Scientist: A lysine stands among acidic residues on one helix of our target, the uncharacterized Bacillus subtilis lipoprotein YybP.

The target sequence is: CGMLDQVNDGLNYTSEAAGYVEKVKTFAEEAPELAEKAVNDTEAKEKLEAQLESIQKAAADFNELTPPDAAAEIHRTIQEHNETLQKSAEDVLKQAEEGKVSLKELEQSDLVQNAKQITDVMGQIEKLGE

The starting antibody Fv is: VH: EVQLVQSGAEVKKPGASVKVSCKASGYSFTNYILHWVRQAPGQGLEWIGGINPGNGKTYYRRKFQGRVTMTADTSTSTVYMELSSLRSEDTAVYYCARDPRSFSSSDENQDYWGQGTLVTVSS VL: DVQVTQSPSSLSASVGDRVTITCRSSQSIRSSGGYYVVSWYLHKPGKAPQLLIYDRFTRASGVPDRFSGSGSGTDFTLTISSLQPEDFATYYCLQDYRHLYTFGQGTKVEIK

Predicted starting complex, target first:
């Protein structure tokens, strides 16, 4: 085990986390408009459902990463936010399957706010690749 | 370019084990889960399991739990699948395949498959 | 483990026909923290499978516009809007639940 292994692990983690940041950011930007359209548009409803499923998978994949020691505390914080995000997404998906998807349901879930919190915390991980 | 190159064909007797390798190149080995899928003669595709090479975590179909072991060697970018207690119905072409979804935003989302490894189990 | 059933098991069609293949999961209730992602593959004898659709309806690189995915809940659909000679193959749906993957049994599309 050498110094190069620890540096490479940190760079790999930062690169892998960047992909997650992009998915979360895209979700937070697009989901409210889709939820608004989904009331009267089956295609928009299906797109919203797909985004919710994608963000659940992305969060689960991120939780599977092994952070370097320097990022361990930040990683645990993000995992806690990811658990909330995944639960909120599950709740919205259950309501959508019952025909109850709306912008109000999305807002009541705090899903978009949780996603934004994740992107704010993730900014600290980018500094680890410096 | 992305390549997945598998070890050669195997002929085994019932009760034996087989270990198939899959060497990956052309991409970041730890950014993707690598899957094993088989197709027996006249049958459809059957997922066996997958491995996250970055942390070594494995995911196995219940049917194969207890008979399959998957490992990854990051120094050679190679995954291995070992299937034990072989039976004639394990005769199949075994494929390794890269999960099309990447953890990193810079990688393209596309699948790649190995060339397949024929494993024949006969007495 | 999730079980996945495709319908039909086989079909005969002519070039230019619209073809619809459905994929149904045995589980209709989501679990806490779970996700449910559907992909579609094309498979021809002697060749490796080829990804067509992932994440329900996103076409993989190089896949023509005639292929589309749709659906929600436990029921998902692959549609080929105008069948071409190269599309005669076996199609599989794949469902991903917490990195546990399940292929449907396949749908063979044959020339009429």
């Amino acid at each position: 085990c050498g110094m190069l292994d620890q540096v490479n692990d940190g760079l790999n983690y930062t690169s892998e986390a960047a992909g997650y940041v992009e998915k979360v950011k895209t979700f937070a930007e697009e989901a409210p408009e889709l939820a608004e359209k989904a009331v009267n548009d089956t295609e928009a409803k299906e797109k919203l459902e797909a985004q919710l499923e994608s963000i659940q998978k992305a969060a689960a994949d991120f939780n599977e990463l092994t952070p370097p020691d320097a990022a361990a505390e930040i990683h645990r914080t993000i995992q806690e936010h990811n658990e909330t995000l995944q639960k909120s997404a599950e709740d919205v998906l259950k309501q959508a399957e019952e025909g109850k998807v709306s912008l109000k349901e999305l807002e009541q879930s705090d899903l978009v706010q949780n996603a934004k919190q994740i992107t704010d915390v993730m900014g600290q991980i980018e500094k680890l690749g410096e | 370019e992305v390549q997945l190159v598998q070890s050669g064909a195997e002929v085994k007797k019932p009760g034996a084990s087989v270990k198939v390798s899959c060497k990956a190149s052309g991409y970041s080995f730890t950014n993707y889960i690598l899957h094993w899928v088989r197709q027996a003669p006249g049958q459809g595709l059957e997922w066996i399991g997958g491995i996250n090479p970055g942390n070594g975590k494995t995911y196995y179909r219940r049917k194969f739990q207890g008979r399959v072991t998957m490992t990854a060697d990051t120094s050679t970018s190679t995954v291995y699948m070992e299937l034990s207690s072989l039976r004639s119905e394990d005769t199949a072409v075994y494929y390794c395949a890269r999960d099309p979804r990447s953890f990193s935003s810079s990688d393209e989302n596309q699948d790649y498959w190995g060339q397949g490894t024929l494993v024949t189990v006969s007495s | 483990d999730v079980q996945v059933t495709q319908s039909p098991s086989s079909l005969s069609a002519s070039v230019g026909d619209r073809v619809t293949i459905t994929c149904r999961s045995s589980q209709s209730i989501r679990s806490s923290g779970g996700y449910y992602v559907v992909s579609w593959y094309l498979h021809k004898p002697g060749k490796a499978p080829q990804l067509l659709i992932y994440d329900r309806f996103t076409r993989a690189s190089g896949v023509p516009d005639r292929f589309s995915g749709s659906g929600s809940g436990t029921d998902f659909t692959l549609t080929i809007s105008s069948l071409q000679p190269e599309d005669f193959a076996t199609y599989y749906c794949l469902q991903d639940y917490r990195h546990l993957y399940t292929f449907g049994q396949g749908t063979k599309v044959e020339i009429k």

How do they meet?

Colleague: That lysine, target Lys57, forms a salt bridge with LC Asp96, while HC Lys57 pairs with target Glu64. HC and LC mark the antibody's heavy and light chains, each numbered sequentially; unprefixed residues are the target's. Every structure, gain, loss and neutral result here is a computational estimate, not a measurement.

Scientist: Would HC Ser28Thr with LC Tyr36Val be preferred over the starting baseline?

Colleague: No, the baseline is predicted to bind far better. HC Ser28 in CDR-H1 has no stable contact, and LC Tyr36 in CDR-L1 only grazes Glu53. The variant cannot be placed reliably, which those sparse contacts don't explain.

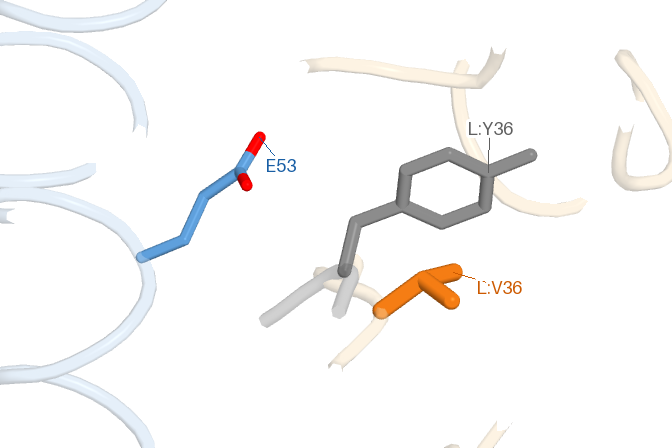
LC Tyr36Val, with the old side chain gray, the new one orange and target Glu53 blue. Here and below, any dashes link polar atoms that lie close in one sampled model; the text goes by what most predictions agree on, which may be fewer bonds.

Scientist: I'm worried HC Asn55Lys with HC Ser102Val might wreck binding. Should I be?

Colleague: No, predicted binding improves greatly, making this the baseline. In CDR-H2, HC Lys55 trades asparagine's hydrogen bond to the Glu64 backbone for one to the Asn63 backbone, and lies against Glu64. In CDR-H3, HC Val102 nestles against Lys23, Lys57 and Ala58, where serine only brushes Lys23. Extra nonpolar contact may help, but the whole pose shifts, so neither replacement earns separate credit.

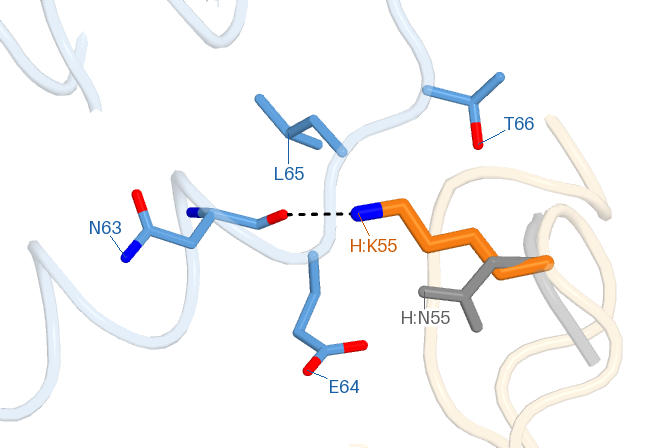
HC Asn55Lys near target Asn63 and Glu64, with the old binder laid onto the new pose.

Scientist: Is binding diminished with HC Phe103His and LC Tyr35Glu?

Colleague: Yes, severely in the prediction, with no dependable bound arrangement. HC Phe103 normally sits among residues including Gly19, Tyr20, Ala58 and Phe62, while LC Tyr35 covers Gln56, Lys57 and Ala60. Polar histidine and charged glutamate may suit these surfaces poorly.

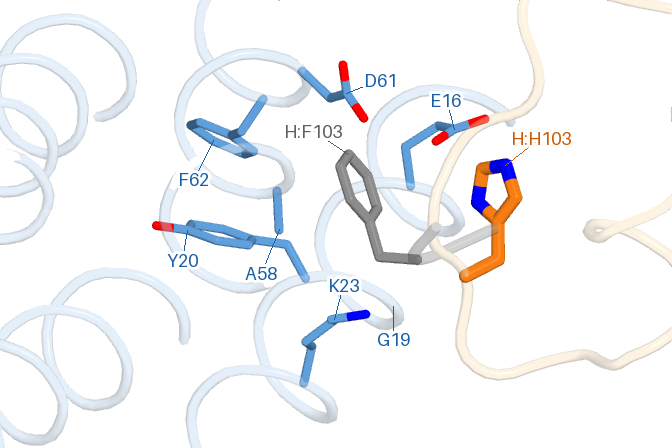
HC Phe103His among target Gly19, Tyr20, Ala58 and Phe62.

Scientist: LC Gly33Glu with LC Val37Glu: keep or toss?

Colleague: Toss; computed binding is far worse, and the placement is uncertain. In the baseline, the LC Gly33 backbone hydrogen-bonds to Glu90 and LC Val37 rests against Lys57. Adding carboxylates beside this largely acidic surface plausibly causes repulsion.

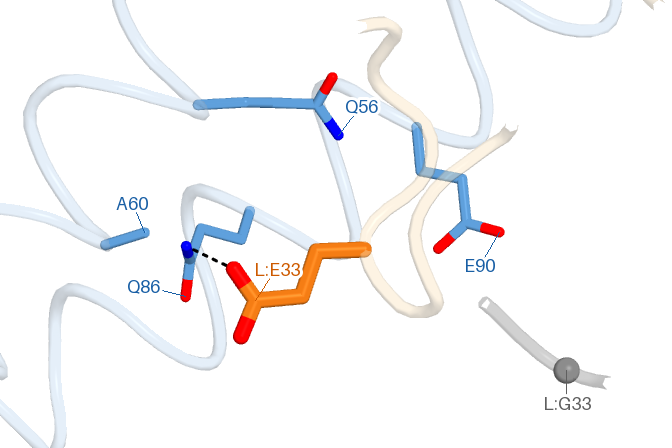
LC Gly33Glu near target Gln56 and Glu90, with the old binder laid onto the new pose.

Scientist: Would HC Ser28Arg with HC Tyr59Lys beat the baseline?

Colleague: No, neither design is predicted to bind better. Arginine turns serine's hydrogen bond with Asp9 into a salt bridge and reaches the Thr66 backbone. However, Glu64 loses its hydrogen bond from HC Tyr59 and its salt bridge with HC Lys57. The changes may cancel.

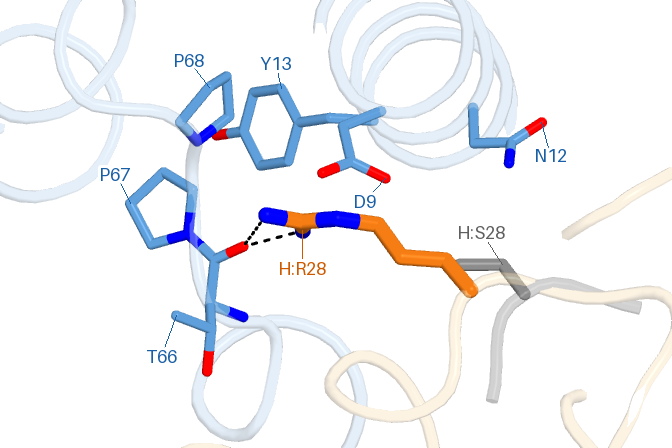
HC Ser28Arg beside target Asp9, Asn12 and Thr66.

Scientist: Should I worry about HC Gly54Ser with LC Ser32Lys?

Colleague: Yes, binding is predicted to worsen. HC Ser54 hydrogen-bonds to Thr66, which glycine hardly reaches, and LC position 32 stays unengaged. Nearby, HC Asn31, HC Ile33 and HC Lys55 lose contacts along Asn63 to Leu65, perhaps outweighing the new bond.

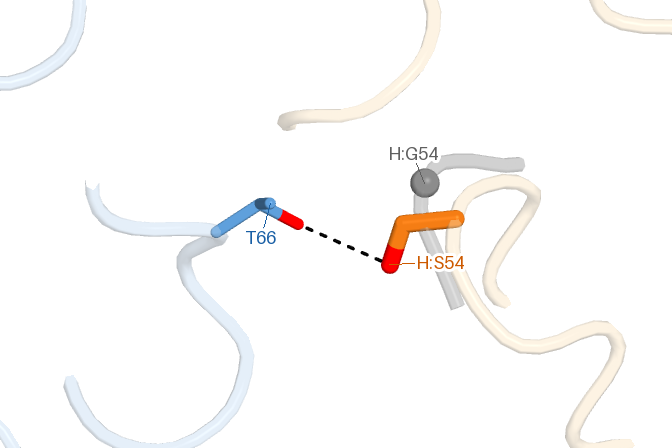
HC Gly54Ser beside target Thr66.

Scientist: Does LC Tyr35Asp with LC Phe57Tyr diminish binding?

Colleague: Yes, modelled binding falls sharply, and no convincing complex emerges. Short, charged aspartate probably cannot replace the ring lying over Gln56, Lys57 and Ala60. But the CDR-L2 replacement adds a hydroxyl to a ring contacting Glu46 and Ala50, and may share the blame.

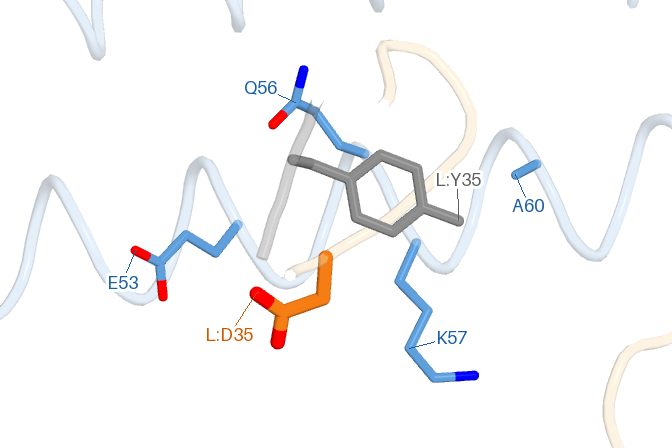
LC Tyr35Asp near target Glu53, Gln56, Lys57 and Ala60.

Scientist: HC Ser104Asn with LC Tyr35Gln: keep or toss?

Colleague: Toss; expected binding is far worse, again without a reliable placement. HC Ser104 only skims Glu16, so suspicion falls on losing the LC Tyr35 ring. Glutamine is neutral, suggesting that charge alone doesn't explain the rounds that change this position.

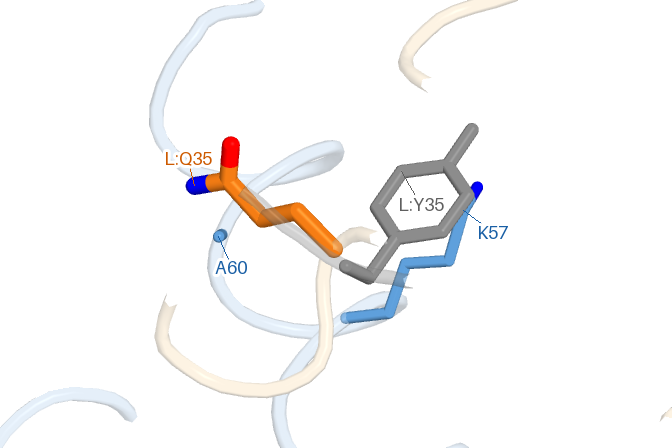
LC Tyr35Gln near target Lys57 and Ala60, with the old binder laid onto the new pose.

Scientist: Would HC Arg101Leu, HC Val102Ser and HC Ser106Asp together be preferred?

Colleague: No, predicted binding is about equal, so the baseline stays. Leucine keeps arginine's contact with Asp61 but forfeits the Glu16 salt bridge, serine gives up valine's packing, and HC position 106 remains unengaged. New hydrogen bonds from HC Tyr32 and LC Arg30 may compensate.

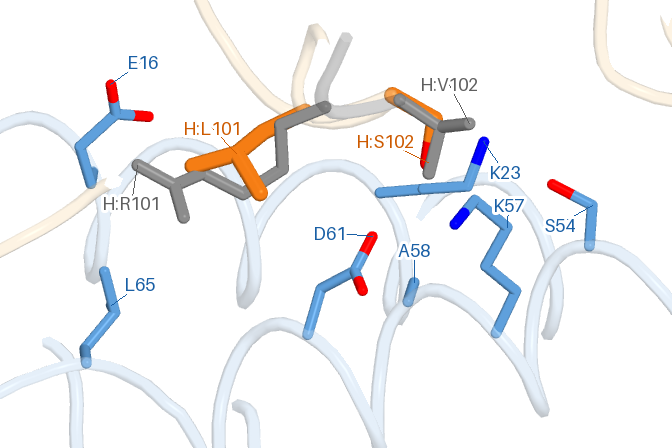
HC Arg101Leu and HC Val102Ser near target Glu16, Lys23, Ala58 and Asp61.

Scientist: Might HC Lys55Tyr with HC Ser105Thr damage binding?

Colleague: Yes, it is expected to weaken. Tyrosine lies along Glu64 and Leu65, moving the backbone hydrogen bond from Asn63 to Leu65, while threonine gains contact with Gly19. Yet HC Phe103 loses Glu16 and Lys23, and HC Arg101 no longer packs against Asp61, so CDR-H3 may sit less snugly.

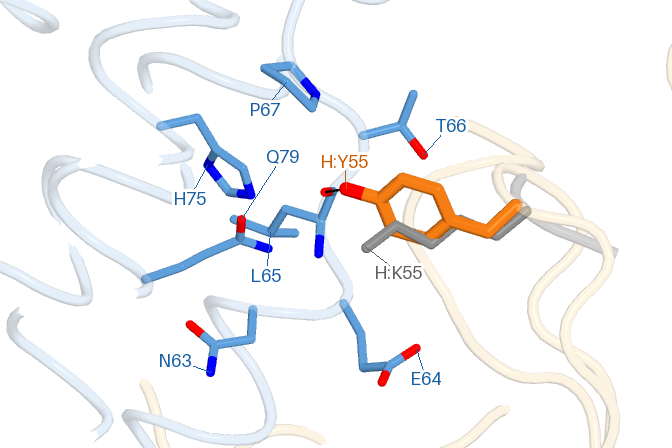
HC Lys55Tyr beside target Asn63, Glu64 and Leu65.

Scientist: Is binding diminished with HC Ile33Tyr and HC Asp99His?

Colleague: No, it is computed to be about the same, and neither carries forward. Tyrosine hydrogen-bonds to Glu64 in place of isoleucine's packing, while HC Asn52 and HC Lys57 lose bonds to that residue. Histidine removes both a salt bridge with target Lys57 and a likely repulsion from Asp61, possibly an even trade.

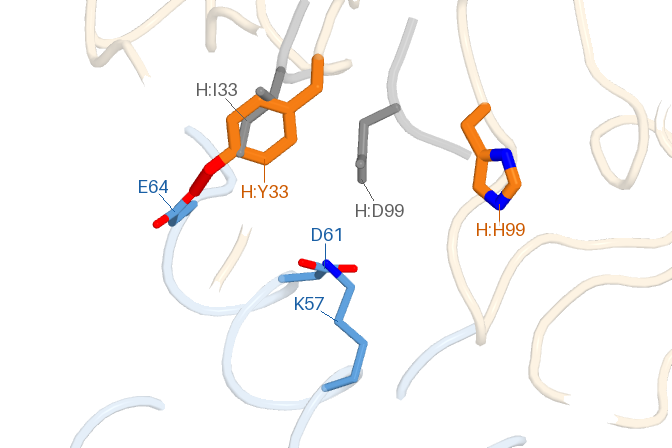
HC Ile33Tyr and HC Asp99His near target Lys57, Asp61 and Glu64.

Scientist: HC Ser28Thr, HC Asp99Phe and LC Tyr36Val: keep or toss?

Colleague: Keep; predicted binding improves, giving a new baseline. Threonine retains the Asp9 hydrogen bond and adds packing there, and the LC Val36 backbone bonds to Glu53. Phenylalanine makes no lasting contact, sacrificing the bridge to Lys57 but removing negative charge near Asp61. The other two replacements fare badly in round one, but the baseline differs too, so phenylalanine cannot take sole credit.

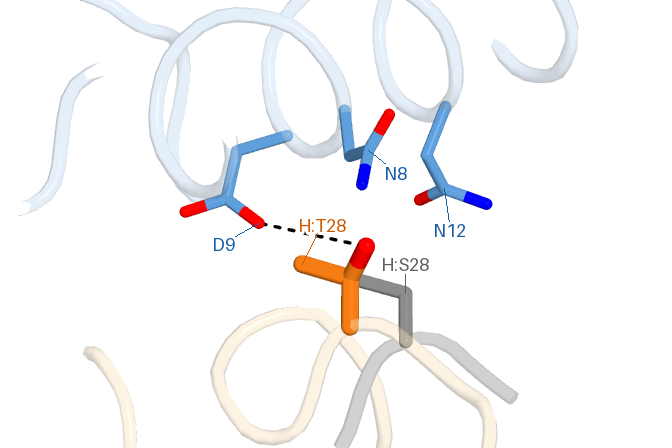
HC Ser28Thr beside target Asn8, Asp9 and Asn12.

Scientist: Would HC Val102Ser with LC Arg98Gly be preferred over that baseline?

Colleague: No, the predictions are roughly level. Serine loosens contact with Lys23, Lys57 and Ala58, and glycine removes a CDR-L3 side chain that scarcely meets Glu90. New packing by LC Ile29 and LC Arg30 may offset the losses.

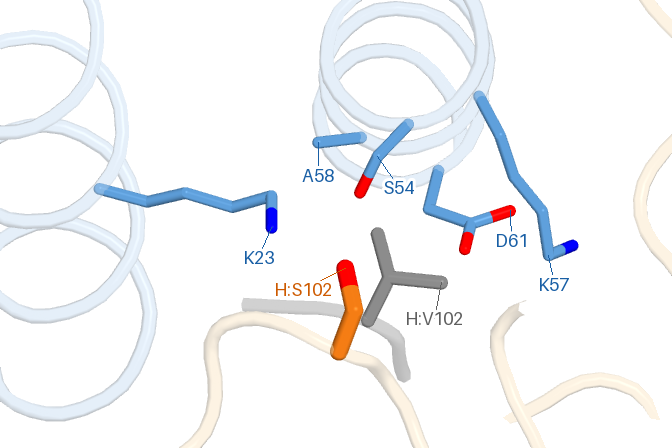
HC Val102Ser near target Lys23, Ser54, Lys57 and Ala58.

Scientist: I'm worried about HC Val102Pro with LC Val37Ser. Should I be?

Colleague: No, modelled binding hardly moves, and the baseline stands. Proline covers the same target residues as valine, and LC Ser37 still meets Lys57, so both positions seem to tolerate these compact alternatives.

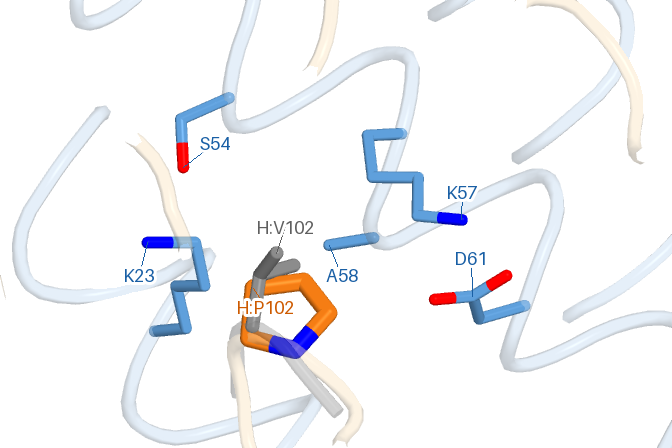
HC Val102Pro near target Lys23, Lys57 and Ala58.

Scientist: Is binding diminished by HC Lys55Asn with HC Val102Ser?

Colleague: No, it is predicted to hold about steady, leaving the baseline in place. Packing against Glu64 and around Ala58 fades. This reverses round two without erasing its large gain, which the contacts don't explain; the effect apparently depends on the surrounding sequence.

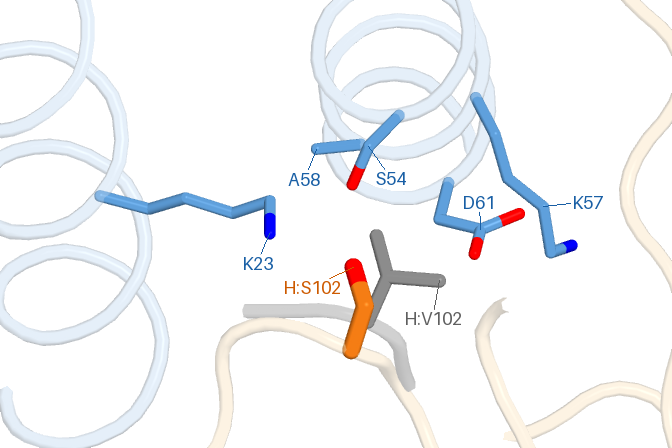
HC Val102Ser beside target Lys23, Lys57 and Ala58.

Scientist: HC Thr28Ser with HC Val102Ser: keep or toss?

Colleague: Keep; computed binding improves slightly. HC Ser28 preserves threonine's contacts with Asp9 and Asn12, while HC Ser102 exchanges valine's packing for glancing contact. HC Tyr32 gains a hydrogen bond to Asn12, though that also appears in neutral rounds, so the cause is unclear.

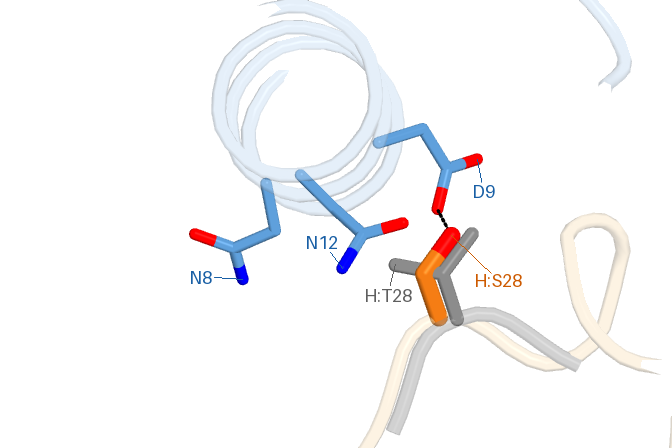
HC Thr28Ser beside target Asn8, Asp9 and Asn12.

Scientist: Which design comes out best?

Colleague: That one, predicted to bind far better than the start. Its net replacements are HC Asn55Lys, HC Asp99Phe and LC Tyr36Val.

Its sequence is: VH: EVQLVQSGAEVKKPGASVKVSCKASGYSFTNYILHWVRQAPGQGLEWIGGINPGKGKTYYRRKFQGRVTMTADTSTSTVYMELSSLRSEDTAVYYCARFPRSFSSSDENQDYWGQGTLVTVSS VL: DVQVTQSPSSLSASVGDRVTITCRSSQSIRSSGGYVVVSWYLHKPGKAPQLLIYDRFTRASGVPDRFSGSGSGTDFTLTISSLQPEDFATYYCLQDYRHLYTFGQGTKVEIK

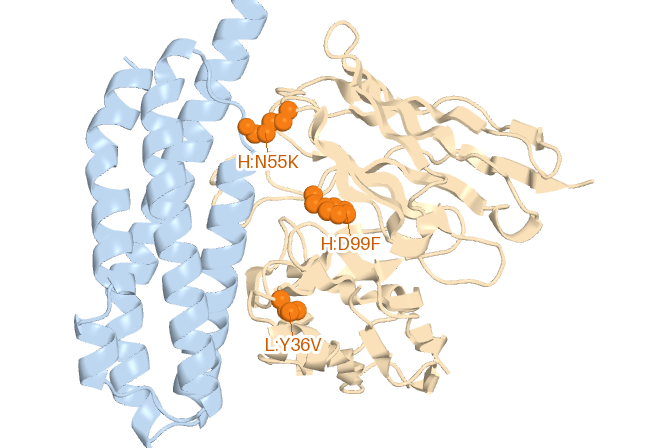
The final complex, with the target pale blue, the binder pale orange and side chains differing from the start as orange spheres.

Scientist: So what does this target want from a binder?

Colleague: The predictions favor aromatic rings at HC 103, against Tyr20 and Phe62, and at LC 35, over Gln56 and Lys57, although neither is replaced alone. Complementary charges surround them: HC Arg101 with Glu16, LC Arg30 with Glu97, LC Arg56 with Glu53, LC Asp55 with Lys23 and LC Asp96 with Lys57. Glu64 takes hydrogen bonds from HC Asn52 and HC Tyr59, plus packing from HC Ile33 and HC Lys55.

Compact residues suffice at HC 102, and HC 99 needs no acid. The predictions discourage adding carboxylates to CDR-L1, swapping those central rings for more polar side chains, and gaining a peripheral contact at the expense of established packing.